The target is an AsnC/Lrp ligand binding domain-containing transcription regulator from Burkholderiaceae, possibly just one domain of it: MGHGISAIVRIRTTHAQIKQCLSAFDAMPEIVEAHRITGEDCFMVRMVVAEMTQLEMAIDALARFGPVTTSVVLASYPPKTIRGSQP

The starting design is a helical minibinder of 92 residues: SRRRERAIVRRLAEALLRRLERLLRQATDPEVRRQIRILIRLTRRIIRRMDRFDDLEAVARAVNEVFDSGRNGELSAAALAAMRRRLERVLA

Structure prediction before any mutation:
Amino acid sequence: MGHGISAIVRIRTTHAQIKQCLSAFDAMPEIVEAHRITGEDCFMVRMVVAEMTQLEMAIDALARFGPVTTSVVLASYPPKTIRGSQP
Amino acid sequence: SRRRERAIVRRLAEALLRRLERLLRQATDPEVRRQIRILIRLTRRIIRRMDRFDDLEAVARAVNEVFDSGRNGELSAAALAAMRRRLERVLA
């Protein structure tokens, strides 16, 4: 995973398609996190793939639910610990 | 590193090229086909020049936006022209 390609994908879908979209995420091991968000898009997902071809296929599969916006990750920086995550 | 980032942008541009080649094989409208051929030529130029761009972020943005375009709808001549202008801008 650390040497693959990461992308952040936002999907604008309809309320009626939310469950189908979530089912698609579950079937796609390249999707490593998913968030339902406010704003113009309904979902934000992070994908990790070994090959750019895999990213293409994943994005094409998600585009059936509505417009997608893809940002390929050029670099990642260390996350911070969230205060509530400590016992 | 800058080298790894440039490699990622190159791979994205190569993916765009593959997508454009598929779209060309599927398109029947002569004007749409003409625009796709221009996009293919521009994308190849970007790939050839990848190691020479100073503003990698601008190139990445343009390639990414074009890579995203038209995925859940028909590609109109207007959409293709917008994609072309984005690539031309970074090659200027």
């Amino acid at each position: 995973m650390g040497h693959g390609i990461s992308a952040i994908v936002r999907i604008r879908t309809t309320h009626a398609q939310i469950k189908q979209c979530l089912s698609a995420f579950d079937a796609m091991p390249e999707i490593v996190e998913a968030h339902r968000i406010t704003g113009e898009d309904c979902f934000m997902v992070r994908m990790v793939v070994a090959e750019m071809t895999q990213l293409e296929m994943a994005i094409d599969a998600l585009a059936r639910f509505g417009p997608v916006t893809t940002s390929v990750v050029l670099a990642s920086y260390p996350p911070k610990t969230i205060r509530g995550s400590q016992p | 590193s800058r080298r790894r980032e440039r490699a990622i942008v190159r791979r994205l541009a190569e993916a765009l090229l593959r997508r454009l080649e598929r779209l060309l094989r599927q398109a029947t409208d002569p004007e749409v086909r003409r625009q796709i051929r221009i996009l293919i030529r521009l994308t190849r130029r970007i790939i050839r020049r990848m190691d020479r761009f100073d503003d990698l972020e601008a190139v990445a943005r343009a390639v990414n936006e074009v890579f995203d375009s038209g995925r859940n709808g028909e590609l109109s001549a207007a959409a293709l022209a917008a994609m072309r202008r984005r690539l031309e801008r970074v090659l200027a």

The binder docks through helices 1 and 3. On helix 1, Glu5 and Ile8 rest against the target's Leu74, Leu12 lies on its Met52 and Val72, and Arg18 and Arg22 form salt bridges with its Glu56. On helix 3, Asn64 and Asp68 hydrogen-bond to a target strand around Thr70, Phe67 and Arg71 meet the target helix bearing Glu56, Ile59 and Asp60, and Asn72 touches the target's Pro67.

Nothing here has been made or assayed, so every structure and binding effect is a prediction. Each mutant carries replacements in the binder and is compared with the incumbent, the best design so far.

What does N64V do in helix 3?

Result: The mutant is predicted to bind better and becomes the incumbent. Asn64 hydrogen-bonds to the backbone of the target's Thr70 and Val72, whereas valine packs against Thr70. The binder's Asp68 also gains contact with the target's Val68. A compact nonpolar side chain seems to suit this strand, perhaps because it costs less to remove from water than an amide.

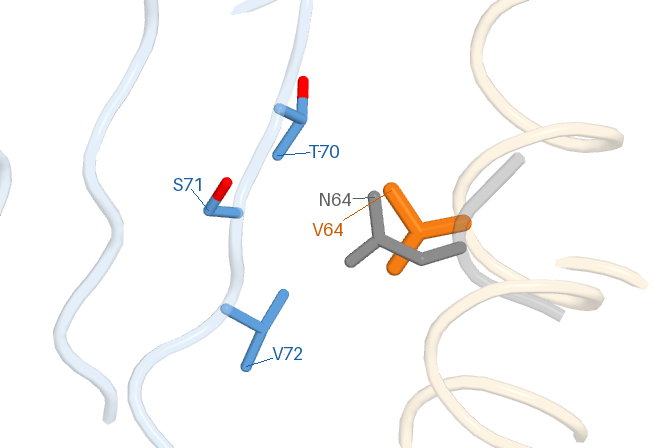
N64V beside the target's Thr70, Ser71 and Val72, with the old side chain gray, the new one orange and target residues blue. Throughout, dashed lines are the polar contacts of just the one model drawn; the text counts only contacts that most of the models share.

How does V66T, in the same helix, fare?

Result: The calculation disfavors it. Neither side chain keeps contact with the target, so the interface offers no explanation. The added hydroxyl may disturb the binder's own packing.

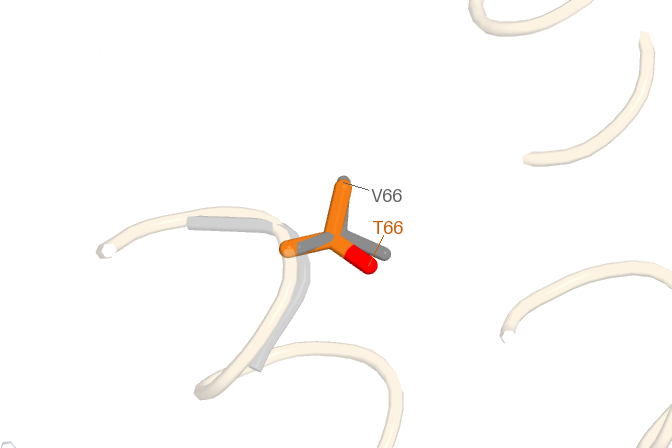
V66T, with no target residue near enough to draw.

What happens with E5S in helix 1 and N72M in helix 3?

Result: This pair is predicted to bind worse. Ser5 trades packing on the target's Leu74 for a hydrogen bond to its backbone. In the incumbent, Asn72 lies against the target's Pro67 and Val68 and hydrogen-bonds to the Val68 backbone, but Met72 holds no lasting contact. Either change could be responsible, and a hydrogen bond gained from the binder's Arg11 to the target's Ala50 backbone does not compensate.

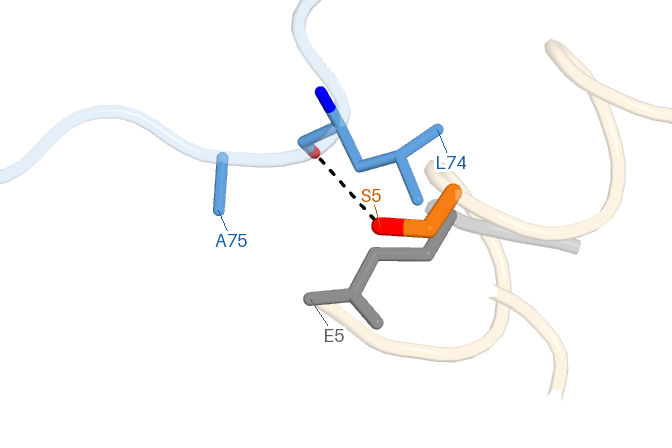
E5S near the target's Leu74 and Ala75.

What about E5L, I8S and N72A together?

Result: The calculation strongly disfavors them and finds no reliable binding arrangement, so the new contacts are unknown. Serine shortens a side chain that covers the target's Leu74, leucine alters another, and alanine cannot make Asn72's side-chain hydrogen bond. Both helices may lose their footing.

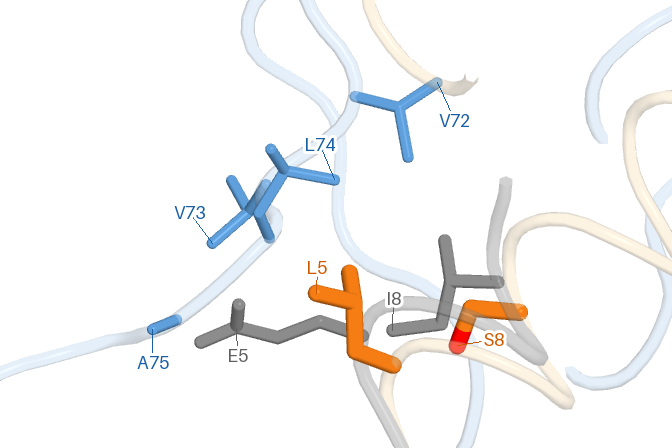
I8S and E5L beside the target's Val72, Val73, Leu74 and Ala75.

How do I8M and R11M in helix 1 combine with N72V?

Result: The mutant is predicted to bind much worse. Met8 reaches past the target's Leu74 to its Ile5 and Val72, and Met11 packs on the target's Ile5 and Met52, which arginine only grazes. However, Val72 of the binder makes no lasting contact, and its neighbor Arg71 leaves the target's Ile59. Extra nonpolar contact on helix 1 may not repay a loosened helix 3, though no replacement is isolated.

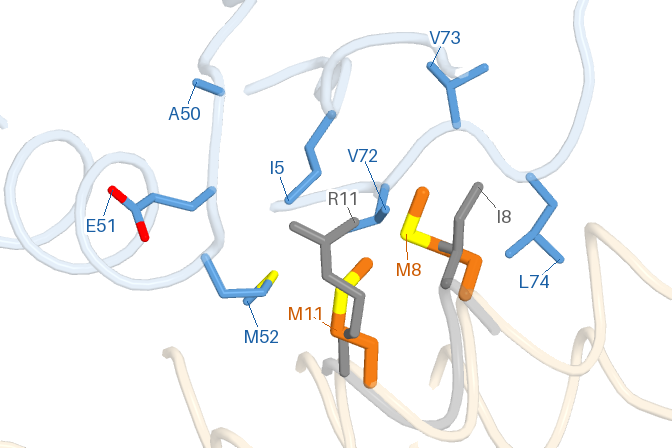
I8M and R11M near the target's Ile5, Met52, Val72 and Leu74.

What does N72Y do by itself?

Result: It is disfavored by the calculation. The ring spreads over the target's Arg64, Phe65, Gly66 and Pro67, but the hydrogen bond to the target's Val68 disappears. So do salt bridges that the incumbent's Arg19 makes with the target's Glu56 and Asp60. A small amide that pairs with the backbone appears more useful here than broad aromatic contact.

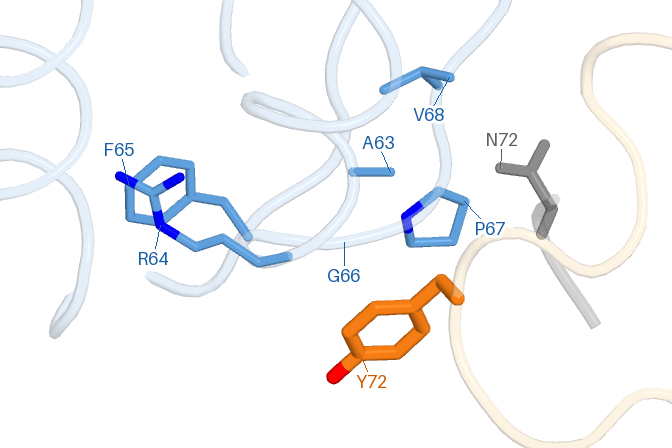
N72Y along the target's stretch from Ala63 to Val68.

How does L12I in helix 1 compare?

Result: Binding is predicted to be worse. Both isomers pack on the target's Met52 and Val72. Elsewhere, the binder's Arg19 loses the target's Asp60 and its Asp68 stops packing on the target's Val68, although its Arg11 gains a hydrogen bond to the target's Ala50. Isoleucine branches closer to the backbone, which may shift how the helix sits.

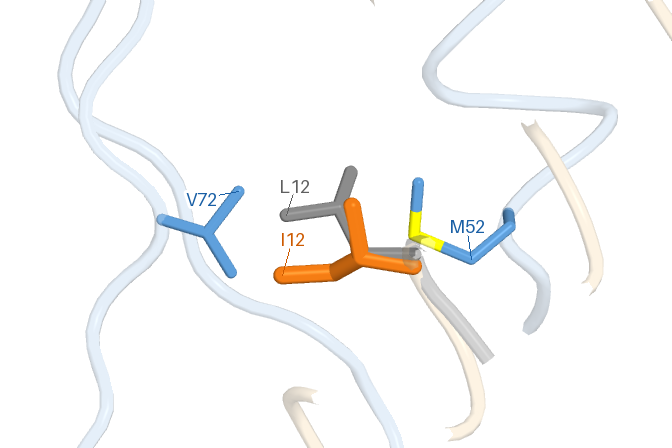
L12I against the target's Met52 and Val72.

What comes of Q35E in helix 2 with F67M in helix 3?

Result: The calculation favors this mutant, and both replacements enter the incumbent. Position 35 stays clear of the target. Met67 packs on the target's Glu56 as phenylalanine does, while the binder's Arg22 loses its salt bridge to that residue. A flexible chain may fit there more easily than a ring, but the contacts show no clear gain and neither replacement can be credited alone.

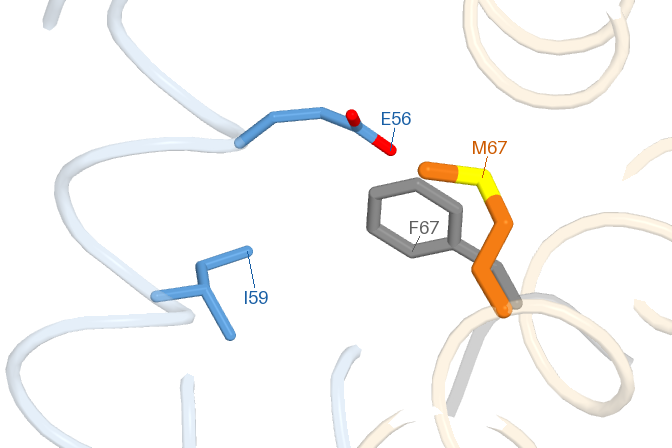
F67M beside the target's Glu56 and Ile59.

What is the effect of R11G, L39Q and D54E?

Result: Predicted binding is about the same, and the incumbent stays. Arg11 only brushes the target's Glu51 and Met52, and glycine still brushes Met52. Position 39 in helix 2 and position 54 in a loop have no lasting target contact before or after. The arginine appears dispensable.

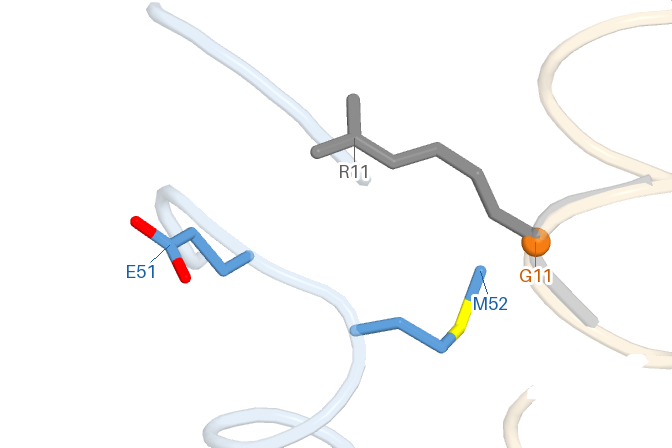
R11G near the target's Glu51 and Met52.

How do I8L and R18W in helix 1 fare with R71Q in helix 3?

Result: They are heavily disfavored by the calculation, which cannot place the binder with confidence. The incumbent's Arg71 forms salt bridges with the target's Glu56 and Asp60 and packs on its Ile59 and Val68. Shorter, neutral glutamine cannot supply that charge. This is a plausible cause, but reshaping Ile8 on the target's Leu74 or placing tryptophan near its Thr53 could also contribute.

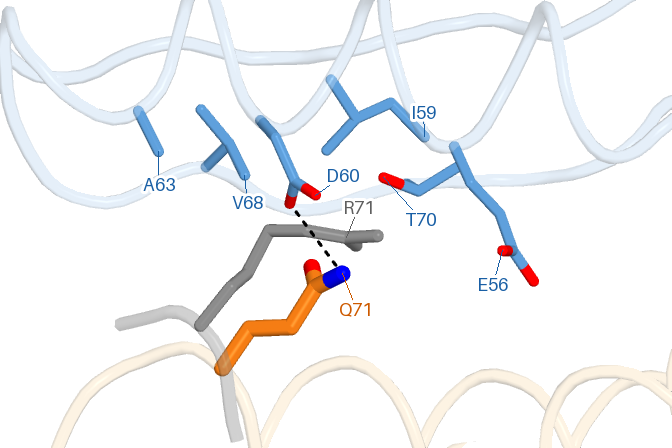
R71Q among the target's Glu56, Ile59, Asp60, Ala63 and Val68.

What does F53V do in a binder loop?

Result: The calculation sees essentially no difference, so it is not kept. Neither the ring nor the smaller valine engages the target.

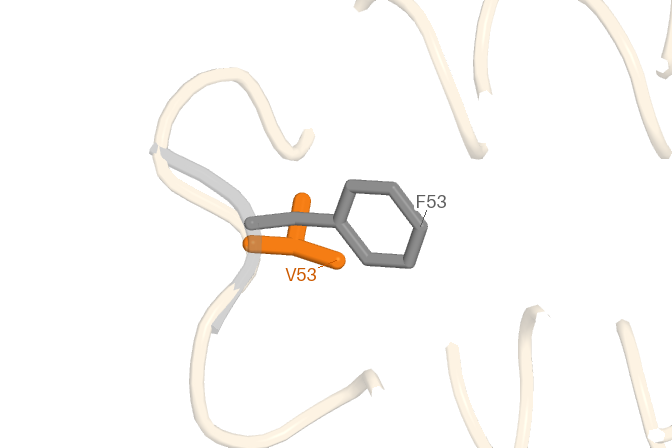
F53V, with no target residue within drawing range.

What happens when E5V accompanies N72M?

Result: The mutant is predicted to bind worse. Val5 preserves packing on the target's Leu74, which the binder's Glu57 now joins. Met72 touches the target's Pro67 but loses the packing and hydrogen bond with its Val68, and the binder's Arg71 also slips off that valine. With Leu74 still covered, the loss of Asn72 is the likelier cause.

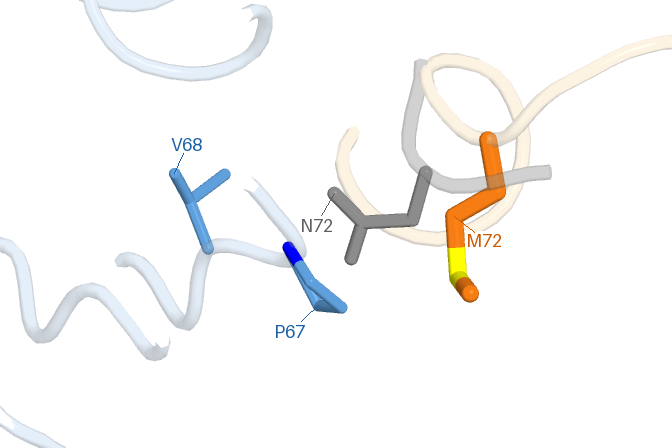
N72M beside the target's Pro67 and Val68.

How do R11Q and R18A act on helix 1?

Result: Binding is predicted to be roughly unchanged, and neither is adopted. Gln11 settles against the target's Met52, while Ala18 gives up a faint contact with the target's Thr53. Both arginines seem peripheral in this incumbent.

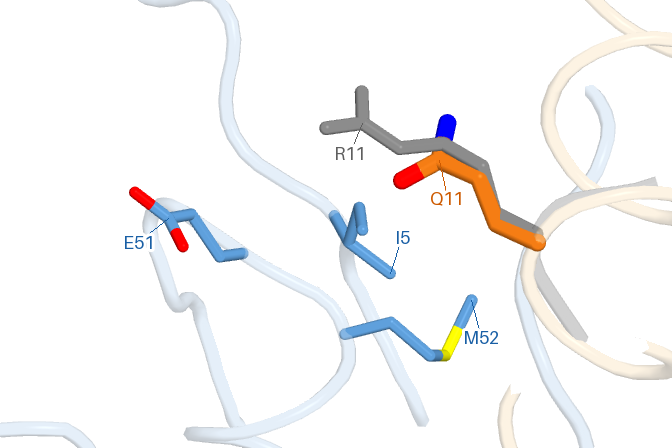
R11Q near the target's Ile5, Glu51 and Met52.

What follows from R18Q with D68N and R71E in helix 3?

Result: Predicted binding is far worse, and no dependable model of the complex emerges. Glu71 would bring negative charge toward the target's Glu56 and Asp60, probably turning attraction into repulsion. Asn68 alters the group that hydrogen-bonds to both the backbone and the side chain of the target's Thr70. Their shares cannot be separated, though position 18 has already tolerated alanine.

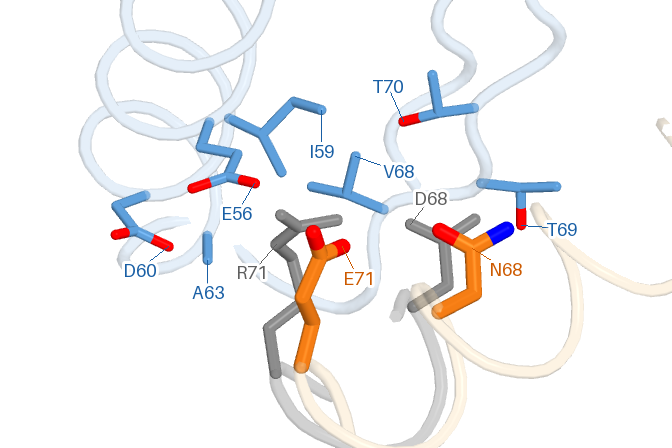
R71E and D68N facing the target's Glu56, Ile59, Asp60, Val68 and Thr70.

What about R52H in helix 2?

Result: The calculation rates it about level with the incumbent, which is retained. Neither arginine nor histidine has a steady partner on the target.

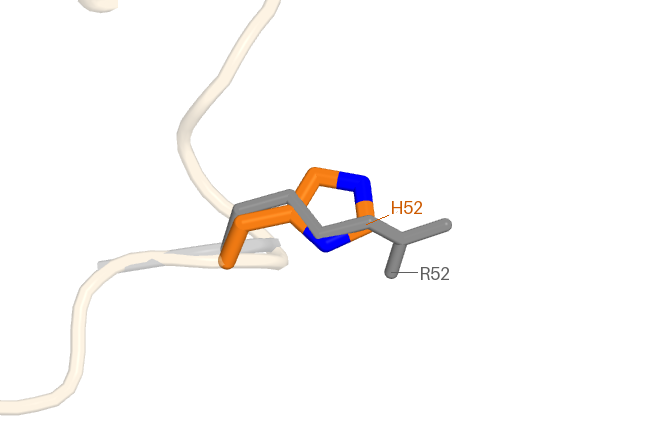
R52H, with no target residue close enough to show.

How do E57D and M67Y, both in helix 3, compare?

Result: The pair is strongly disfavored by the calculation. Position 57 skims the target's Leu74 either way, and Tyr67 still packs on the target's Glu56. The binder's Arg22 regains its bridge to that glutamate, but its Arg71 loses contact with the target's Val68. The bulky ring may crowd Arg71, although these modest contact changes do not fully explain so large a drop.

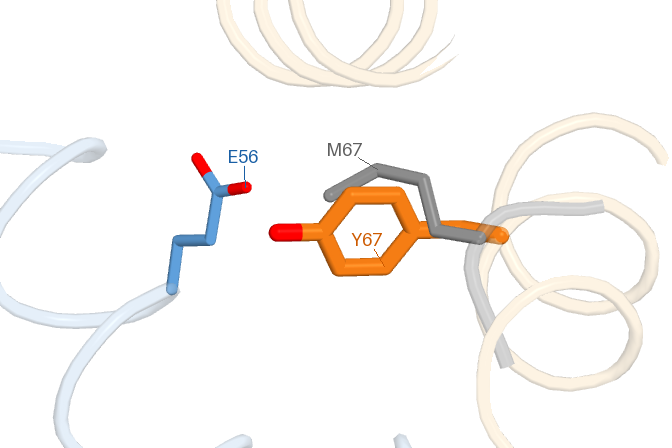
M67Y against the target's Glu56.

What do E57F and R71N do together?

Result: The mutant is predicted to bind much worse. Phe57 only skims the target's Leu74. Asn71 loses the salt bridges and merely grazes the target's Ile59, Asp60 and Ala63, while the binder's Met67 comes off the target's Glu56. Contacts gained by the binder's Arg11 and Arg22 do not make up for this. Position 71 again appears to need length and positive charge.

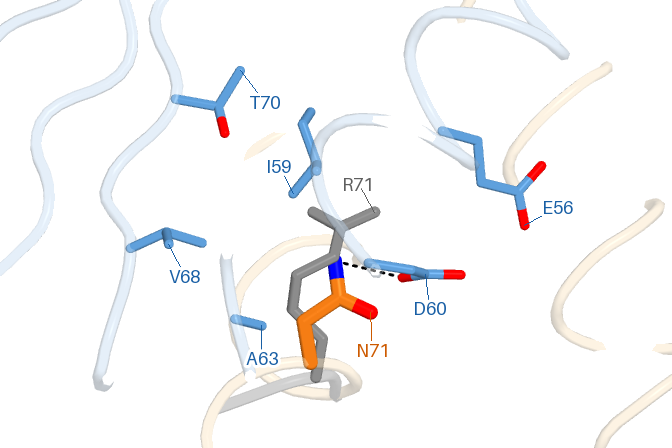
R71N facing the target's Glu56, Ile59, Asp60 and Ala63.

How does R11Q fare with E31R in helix 2 and M83N in helix 4?

Result: This mutant is favored by the calculation and becomes the incumbent. Gln11 packs on the target's Met52, and the binder's Glu57 closes onto the target's Leu74. Positions 31 and 83 remain away from the target. R11Q gives no net gain when paired with R18A, so the distant replacements may help indirectly, but none is isolated.

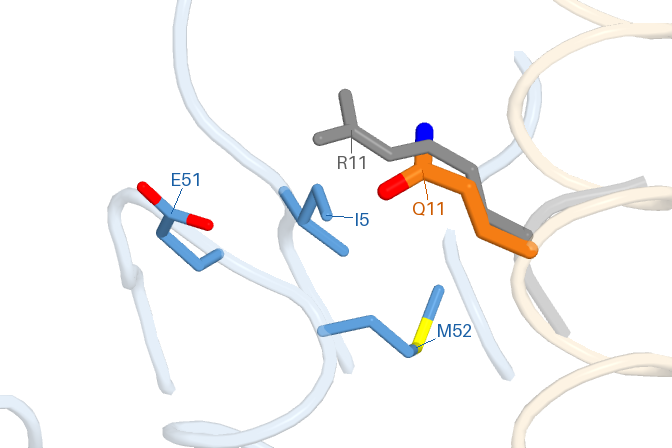
R11Q beside the target's Ile5, Glu51 and Met52.

The best design overall carries R11Q, E31R, Q35E, N64V, F67M and M83N. It is predicted to bind far better than the start, with a confidently modelled interface.

Its sequence is: SRRRERAIVRQLAEALLRRLERLLRQATDPRVRREIRILIRLTRRIIRRMDRFDDLEAVARAVVEVMDSGRNGELSAAALAANRRRLERVLA

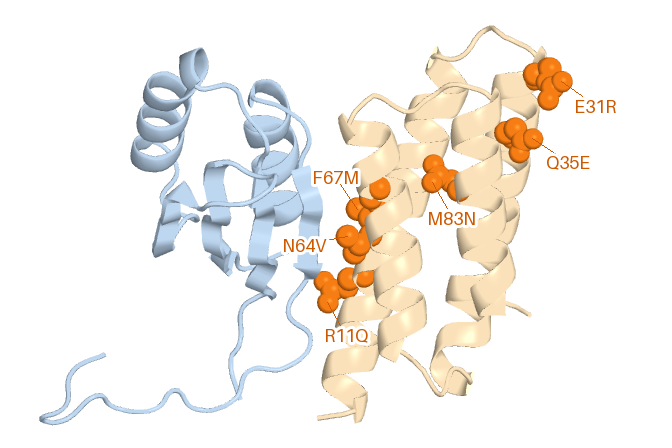
The final complex, with the target pale blue, the binder pale orange and side chains that differ from the start as orange spheres.

What does this target want from a binder? The predictions favor a helix 3 that matches the target's strand and acidic helix. Compact Val64 packs on the target's Thr70, Asp68 hydrogen-bonds to that threonine, and Asn72 hydrogen-bonds to the target's Val68 backbone. Long, positive Arg71 bridges the target's Glu56 and Asp60 while packing on its Ile59, Ala63 and Val68. On helix 1, Arg19 shares those acidic partners, Leu12 covers the target's Met52 and Val72, and Glu5 and Ile8 cover its Leu74. Binder positions 11 and 18 appear more forgiving.

The predictions argue against tyrosine or nonpolar side chains at binder position 72, isoleucine at 12 and threonine at 66. They also disfavor neutral or acidic residues at 71 and prefer methionine to a ring at 67, though that evidence comes only from combined replacements. Extra contact is not expected to help when it costs the hydrogen bond to the target's Val68 or the salt bridges to its acidic helix.